# Side-chain swaps in a minibinder against a Sporomusaceae protein

The target is a hydrogenase expression/formation C-terminal domain-containing protein from Sporomusaceae.

Target sequence: MAETDQTALAPLAKAVLEEVRQAYAALEEHGRGHTLFLDKLPLTPEERQTILDFLGQGEVSIKIEDALEPAQWRETAFSGIWHGVYCNLQDTPVLETIEIAWYPELAAAQREDVAKDGQRLNTWLNEQGSPT

Starting minibinder: SSRERFREEAKELIEERVAKGASYREILRGYVKVYAKYSSTSNISDVFEKLRKILFEDGFFPSLLQ

The predicted pose of the binder on its target:
């Protein structure tokens, strides 16, 4: 008698991956992103790991290097599906995400920060050439 | 009540970070964590839209470099 396939997906893990599949299709068709907050799902550690193992790991890693609130994303083996981890000061995950997007939007430069830093860059450069 | 608690917590976080001169990315990153306490899914762009409404309603705008 053959044993039950132990690689079969648990029902909740399958449901999560089905939501990922639907969001992935919507990204391609409409450019609309989607984010699952894994911490809000009643996943056992095994179910969580099964989802992450299924998605795999890709070529791109992005980190926000911040001593106070580090965050990071690793692209899964599927382009545009990102595994996000937001940490506290003790480097302990406090929010874990699956983000379906062209890139993790929080990792992108923000317009307001660019404007501020652009002014700062201009000031520094003008001061380097100022007459005495 | 839950909606009110979210708005209060979000406002407190924003006020604290604005007062400390945090970057907009730092404000957004904190806001996402607060938002995630009250929701299980979203489009991140939708989360950012809600943040902008709070900032506009309460008059908090990230400043340019002083």
């Amino acid at each position: 008698m053959a044993e039950t396939d132990q690689t079969a997906l648990a029902p909740l893990a399958k449901a999560v991956l089905e939501e990922v599949r639907q969001a992935y299709a919507a990204l391609e068709e409409h450019g609309r992103g989607h984010t699952l907050f894994l911490d809000k799902l009643p996943l056992t550690p095994e179910e969580r790991q099964t989802i992450l193992d299924f998605l795999g790991q890709g070529e791109v890693s992005i980190k926000i290097e911040d001593a106070l609130e580090p965050a990071q994303w690793r692209e899964t083996a599927f382009s545009g599906i990102w595994h996000g981890v937001y940490c506290n000061l003790q480097d302990t995950p406090v929010l874990e995400t699956i983000e379906i997007a062209w890139y993790p939007e929080l990792a992108a430069a923000q317009r307001e920060d660019v404007a501020k830093d652009g002014q700062r860059l201009n000031t520094w450069l003008n001061e380097q050439g100022s007459p005495t | 009540s839950s909606r009110e608690r979210f708005r209060e917590e979000a406002k407190e976080l924003i006020e604290e970070r604005v007062a400390k001169g945090a970057s907009y990315r730092e404000i957004l990153r904190g806001y996402v964590k607060v938002y995630a306490k009250y929701s299980s899914t979203s489009n991140i762009s939708d989360v950012f839209e809600k943040l902008r409404k709070i900032l506009f309603e309460d008059g908090f705008f990230p400043s340019l470099l002083q």

All structures and outcomes here are computational predictions, not measurements.

## V32→F

Q: Does the V32→F variant bind the target more tightly than the starting design?

A: Yes, it is predicted to bind more tightly. On the binder's second helix, V32 rests against target L106. Phenylalanine keeps that contact and also reaches target F37, Y86 and L95, so the ring probably fills a hydrophobic patch too broad for valine. This variant becomes the incumbent, the best design so far and the base for further swaps.

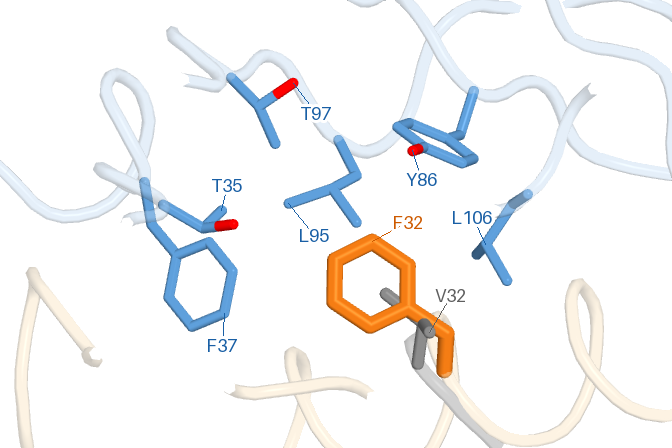
V32→F beside target F37, Y86, L95 and L106, with the old side chain gray, the new one orange and target residues blue. Only one of the repeated predictions is pictured each time, with dashes for its possible hydrogen bonds; the text follows the consensus of the predictions, so the two can differ.

## R25→L + F32→H + K33→R

Q: Does R25→L + F32→H + K33→R weaken or strengthen binding?

A: It weakens predicted binding, so the incumbent stays. All three swaps sit on helix 2. Leucine cannot make R25's hydrogen bond to the backbone of target A107, and histidine loses F32's contact with target F37 and L95. R33 trades a salt bridge with target E69 for additional hydrogen bonds to the target's backbone. Any of these could contribute.

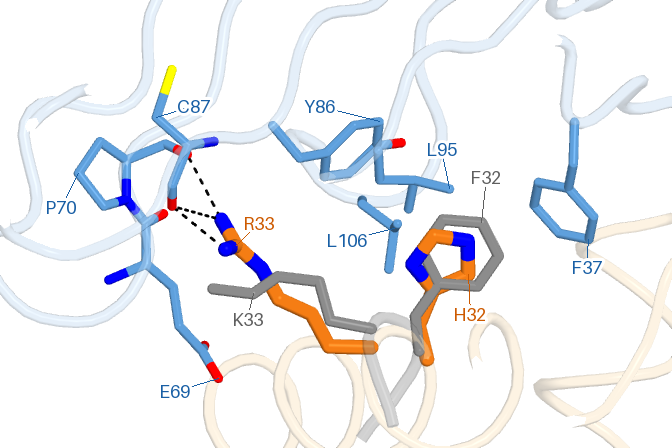
K33→R and F32→H, with target F37, E69, Y86, C87 and L95.

## A22→R + E26→L + R29→I

Q: What does A22→R + E26→L + R29→I do to complex formation?

A: Complex formation is predicted to be favoured. In the loop before helix 2, A22 has no lasting contact, whereas arginine forms a salt bridge with target D66 and lies against L68. On the helix, L26 and I29 give up hydrogen bonds to the target's backbone, but newly meet target D66 and Y86, respectively.

Removing the binder's E26 from this acidic neighbourhood may help too, though no swap can take sole credit. All three join the incumbent.

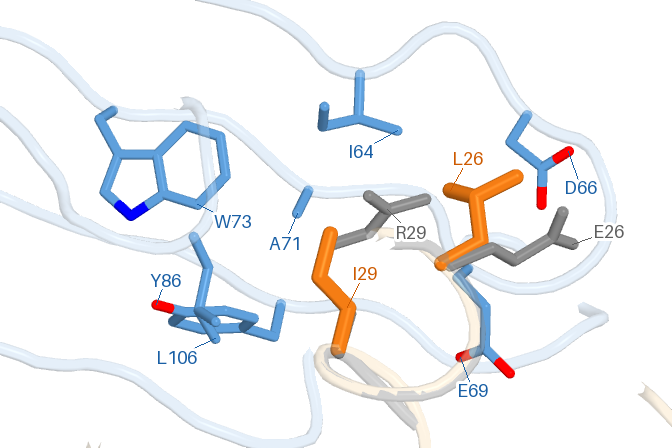
R29→I and E26→L, with target I64, D66, E69 and Y86.

## F32→V + T41→S + I44→L

Q: Is F32→V + T41→S + I44→L a better, worse or equivalent binder?

A: A worse binder, by prediction, and it is set aside. Valine only grazes target L95 and L106, abandoning the rest of the patch that F32 covers. On the binder's short strand, L44 keeps the backbone pairing with target T35 but loses contact with target F37. Binder position 41 stays peripheral.

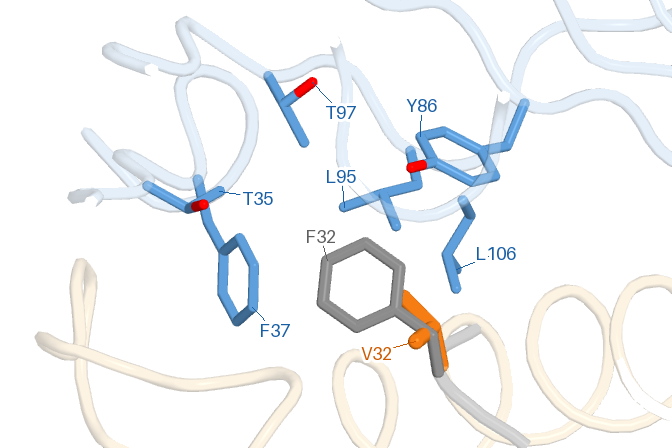
F32→V, with target F37, Y86, L95, T97 and L106.

## S42→A

Q: Would leaving S42→A out of the panel mean missing a better binder?

A: No, predicted binding declines. In the loop leading into the strand, S42 pairs its backbone with target F37 and touches target L41. Alanine pairs with target T35 instead, while the binder's N43 loses its contacts with target E19 and H34. This suggests that serine helps hold the segment in a favourable alignment, and the incumbent keeps it.

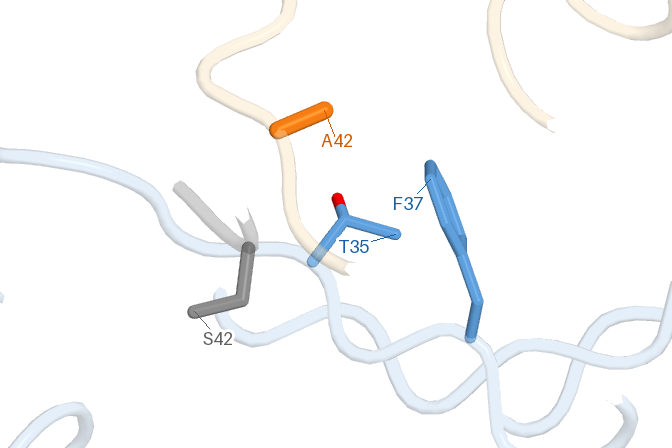
S42→A beside target T35 and F37, with the old binder laid onto the new pose.

## T41→S

Q: Does the T41→S variant bind more tightly than the incumbent?

A: No, predicted binding is essentially unchanged. Either residue at this loop position only brushes target F37 and K40, so threonine's extra methyl group seems to contribute little. The incumbent keeps T41.

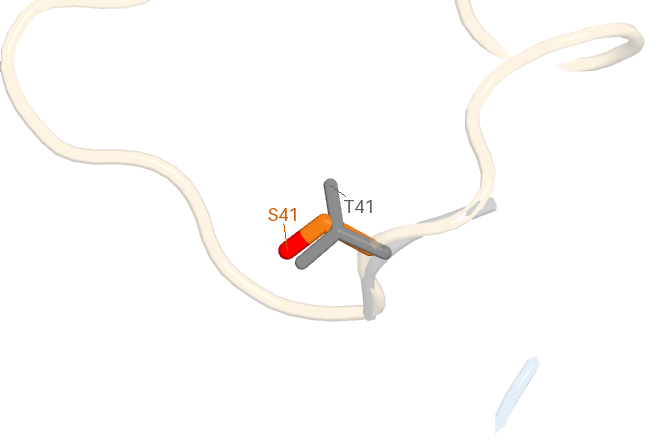
T41→S, with no target residue close enough to be drawn.

## Y24→M

Q: Does Y24→M weaken or strengthen binding?

A: Neither; modelled binding is steady. At the start of helix 2, methionine lies against target Q110 and E112 just as tyrosine does, and the backbone hydrogen bond to target D113 survives. An aromatic ring appears unnecessary here. The binder's F61 loses contact with target E112 at no evident cost, and the incumbent stays.

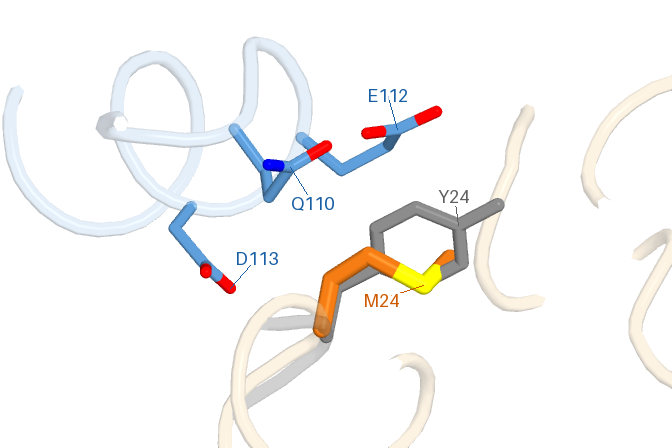
Y24→M, with target Q110, E112 and D113.

## R25→P

Q: How does R25→P affect complex formation?

A: Complex formation is predicted to be strongly disfavoured. Early in helix 2, R25 donates hydrogen bonds to the backbone of target A107 and A108, while its own backbone bonds to target D113. Proline loses all of these and simply rests against target Q110. It has neither a side-chain donor nor a backbone NH, which probably explains the large drop. R25 stays.

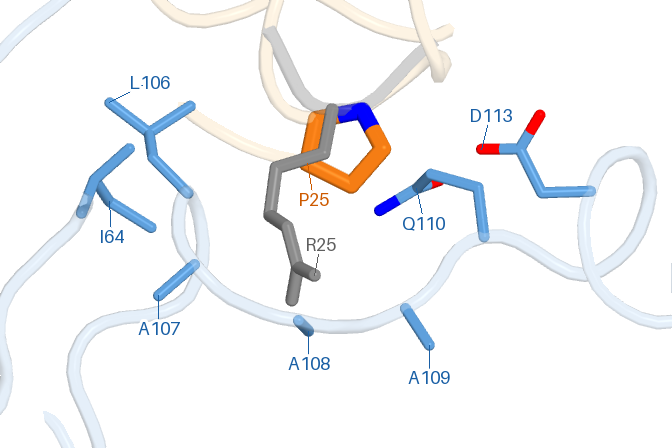
R25→P, with target A107, A108, Q110 and D113.

## Y24→F

Q: Does Y24→F make a better, worse or equivalent binder?

A: An equivalent one in the prediction, so the incumbent holds. Phenylalanine preserves the packing against target Q110 and E112 and the backbone bond to D113. As with methionine, tyrosine's hydroxyl group does not seem to be missed.

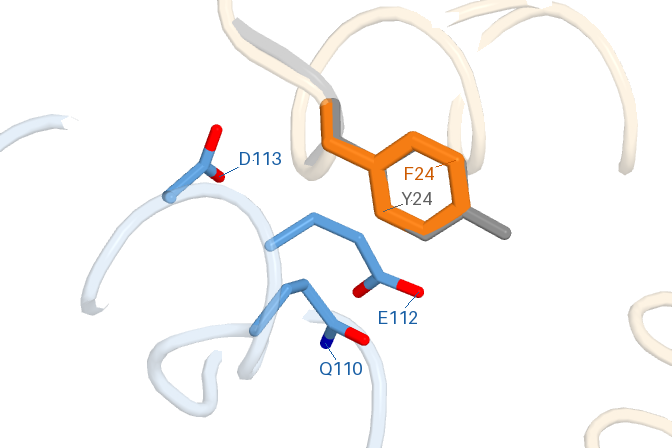
Y24→F, with target Q110, E112 and D113.

## F32→H + K33→D + F48→L

Q: Would skipping F32→H + K33→D + F48→L mean missing a better binder?

A: No, predicted binding falls sharply, and none of the swaps is kept. H32 loses target F37, T97 and L106. D33 forfeits the salt bridge with target E69 and the hydrogen bond to C87's backbone, bringing negative charge to an acidic region. On helix 3, L48 still touches target E105 but no longer L106. Poorer packing and mismatched charge may both contribute.

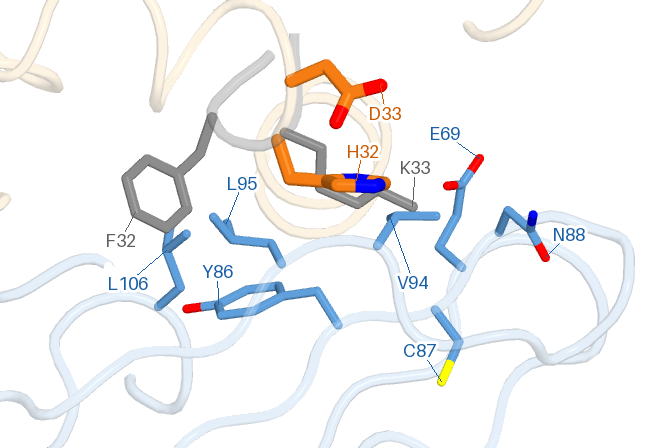
F32→H and K33→D, with target E69, Y86, C87, L95 and L106.

## D46→G

Q: Does the D46→G variant hold the target more tightly than the incumbent?

A: No, computed binding is about the same. In the loop after the strand, glycine gives up aspartate's side-chain contacts with target R32 and G33 but keeps the backbone pairing with G33. That pairing may be the more useful interaction. The incumbent retains D46.

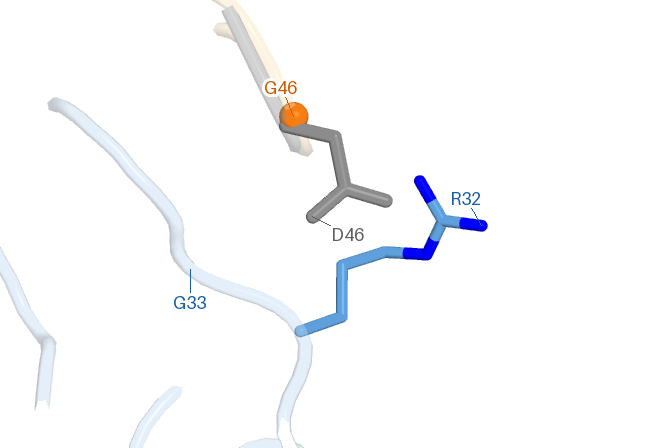
D46→G, with target R32 and G33.

## I44→L

Q: Does I44→L on its own weaken or strengthen binding?

A: Neither; predicted binding holds steady, and I44 stays. Leucine loses contact with target F37 but maintains the strand's backbone pairing with target T35. Since T41→S is also neutral alone, F32→V is the likeliest cause of the decline when those three swaps come together.

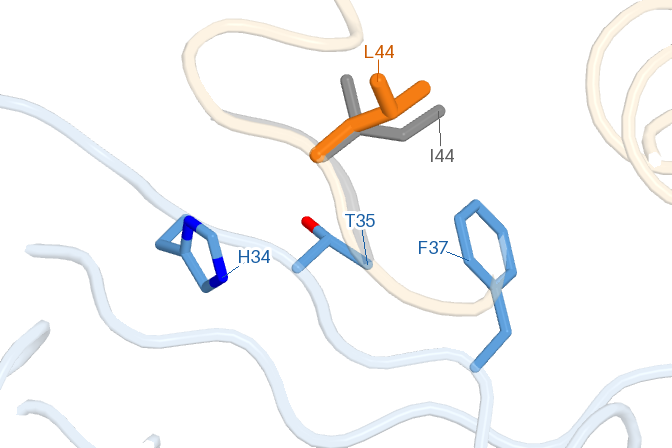
I44→L, with target H34, T35 and F37.

## R17→H + Y24→F + F61→W

Q: What is the effect of R17→H + Y24→F + F61→W on complex formation?

A: It is predicted to leave complex formation unaffected. On helix 1, H17 replaces arginine's salt bridge to target E69 with a hydrogen bond, perhaps an adequate substitute. F24 keeps tyrosine's contacts. Near the binder's C-terminus, W61 only skims target E112, which F61 packs against. The incumbent is unchanged.

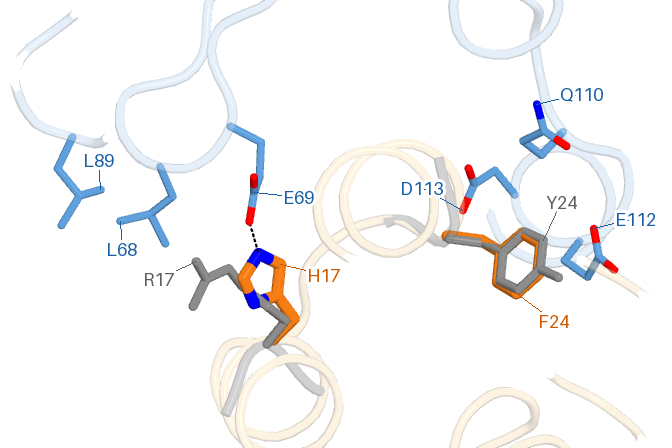
Y24→F and R17→H, with target L68, E69, Q110, E112 and D113.

## R22→K + L26→E + K37→R

Q: Is R22→K + L26→E + K37→R better, worse or equivalent?

A: Equivalent in predicted binding, so the incumbent stays. K22 still touches target L68 but loses the salt bridge with D66, and E26 puts a like charge near that same aspartate. Binder position 37, late in helix 2, hardly meets target K40 either way. The contacts do not explain the absence of a penalty, but the result hints that I29 matters most in the earlier A22→R + E26→L + R29→I gain.

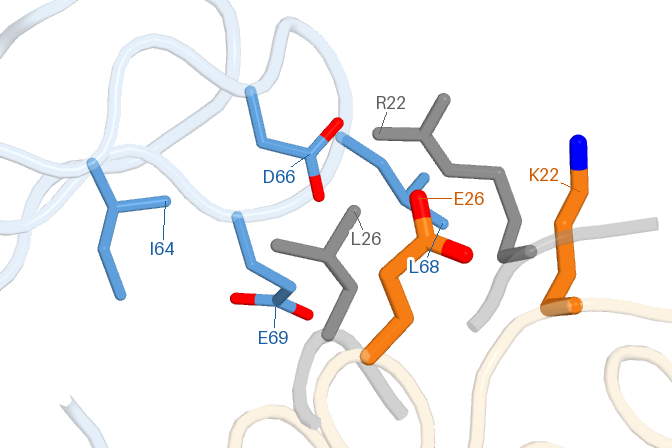
L26→E and R22→K, with target I64, D66, L68 and E69.

## R25→W + A36→Q + D46→E

Q: Would passing over R25→W + A36→Q + D46→E mean missing a better binder?

A: No, modelled binding is far weaker, and the incumbent stands. W25 spreads across target I64, A107, A108 and Q110 and bonds to L106's backbone, but loses arginine's hydrogen bonds to A107 and A108. On helix 2, Q36 keeps alanine's contacts with target F37, L95 and K40. E46 has no lasting contact, losing even the backbone pairing that glycine preserves. Replacing R25 is a plausible cause, though it is not isolated here.

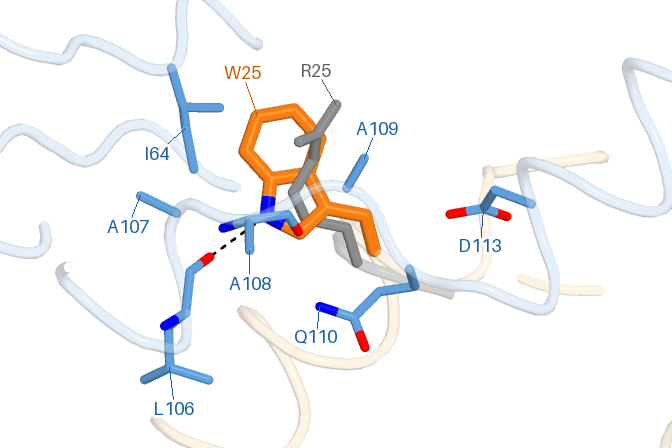
R25→W, with target I64, L106, A107, A108 and Q110.

## L26→V

Q: Does the L26→V variant bind more tightly than the incumbent?

A: No, predicted binding is essentially unchanged, and L26 stays. Valine meets target D66 and E69 as leucine does. Together with the tolerated glutamate, this suggests that the position asks little of its side chain.

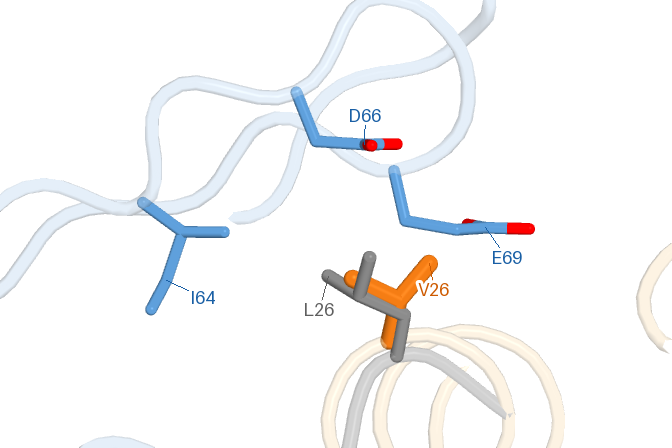
L26→V, with target I64, D66 and E69.

## Y24→M + T41→Y + F48→H

Q: Does Y24→M + T41→Y + F48→H weaken or strengthen binding?

A: It strengthens predicted binding. On helix 3, H48 retains phenylalanine's packing against target E105 and L106, adds a hydrogen bond to target Q110, and bonds through its backbone to E105. The binder's V47 now touches target E105 too. M24 keeps tyrosine's contacts, and Y41 remains peripheral.

A ring that can also form hydrogen bonds seems suited to this partly polar site. With Y24→M neutral alone, H48 is a plausible contributor, but its effect cannot be separated from the other swaps. All three join the incumbent.

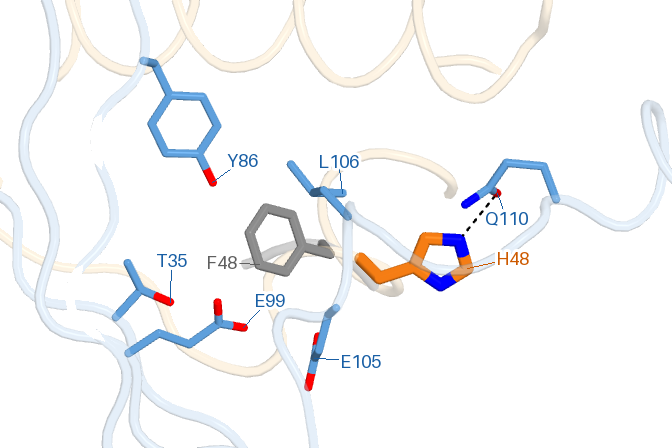
F48→H, with target E105, L106 and Q110.

## The resulting design

The best design overall carries A22→R + Y24→M + E26→L + R29→I + V32→F + T41→Y + F48→H. It is predicted to bind far better than the start, with a confidently modelled interface.

Final sequence: SSRERFREEAKELIEERVAKGRSMRLILIGYFKVYAKYSSYSNISDVHEKLRKILFEDGFFPSLLQ

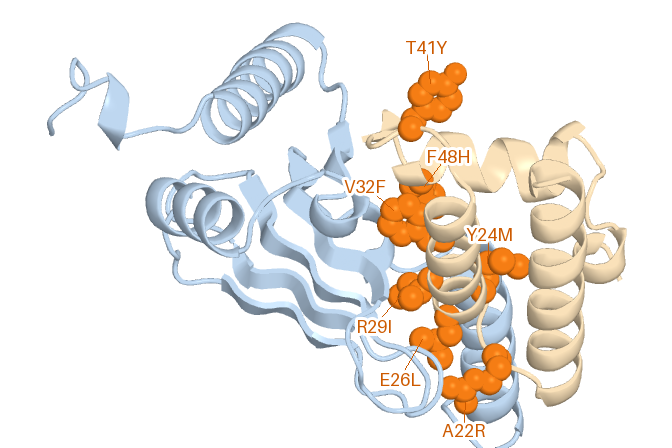
The final complex, with the target pale blue, the binder pale orange and side chains that differ from the start as orange spheres.

## What this target wants

The predictions favour an interface built around the binder's second helix. Position 32 does best with a large hydrophobic ring against target F37, Y86, L95 and L106. Position 25 favours arginine, bonding to the backbone of target A107 and A108. Isoleucine at 29, against target I64 and Y86, and lysine at 33, paired with target E69, also look useful, though their evidence comes from combined swaps.

Beyond that helix, the predictions favour serine at 42 and backbone pairing from binder positions 42, 44 and 46 to target F37, T35 and G33. Histidine at 48 may add a useful polar contact with target Q110. Binder positions 24, 26, 41 and 44 tolerate the single swaps tried, and 46 accepts glycine.

The changes to avoid, by these predictions, are proline at 25, valine at 32 and alanine at 42. Leucine or tryptophan at 25, histidine at 32, and arginine or aspartate at 33 also deserve caution, since each appears only in combinations with weaker predicted binding.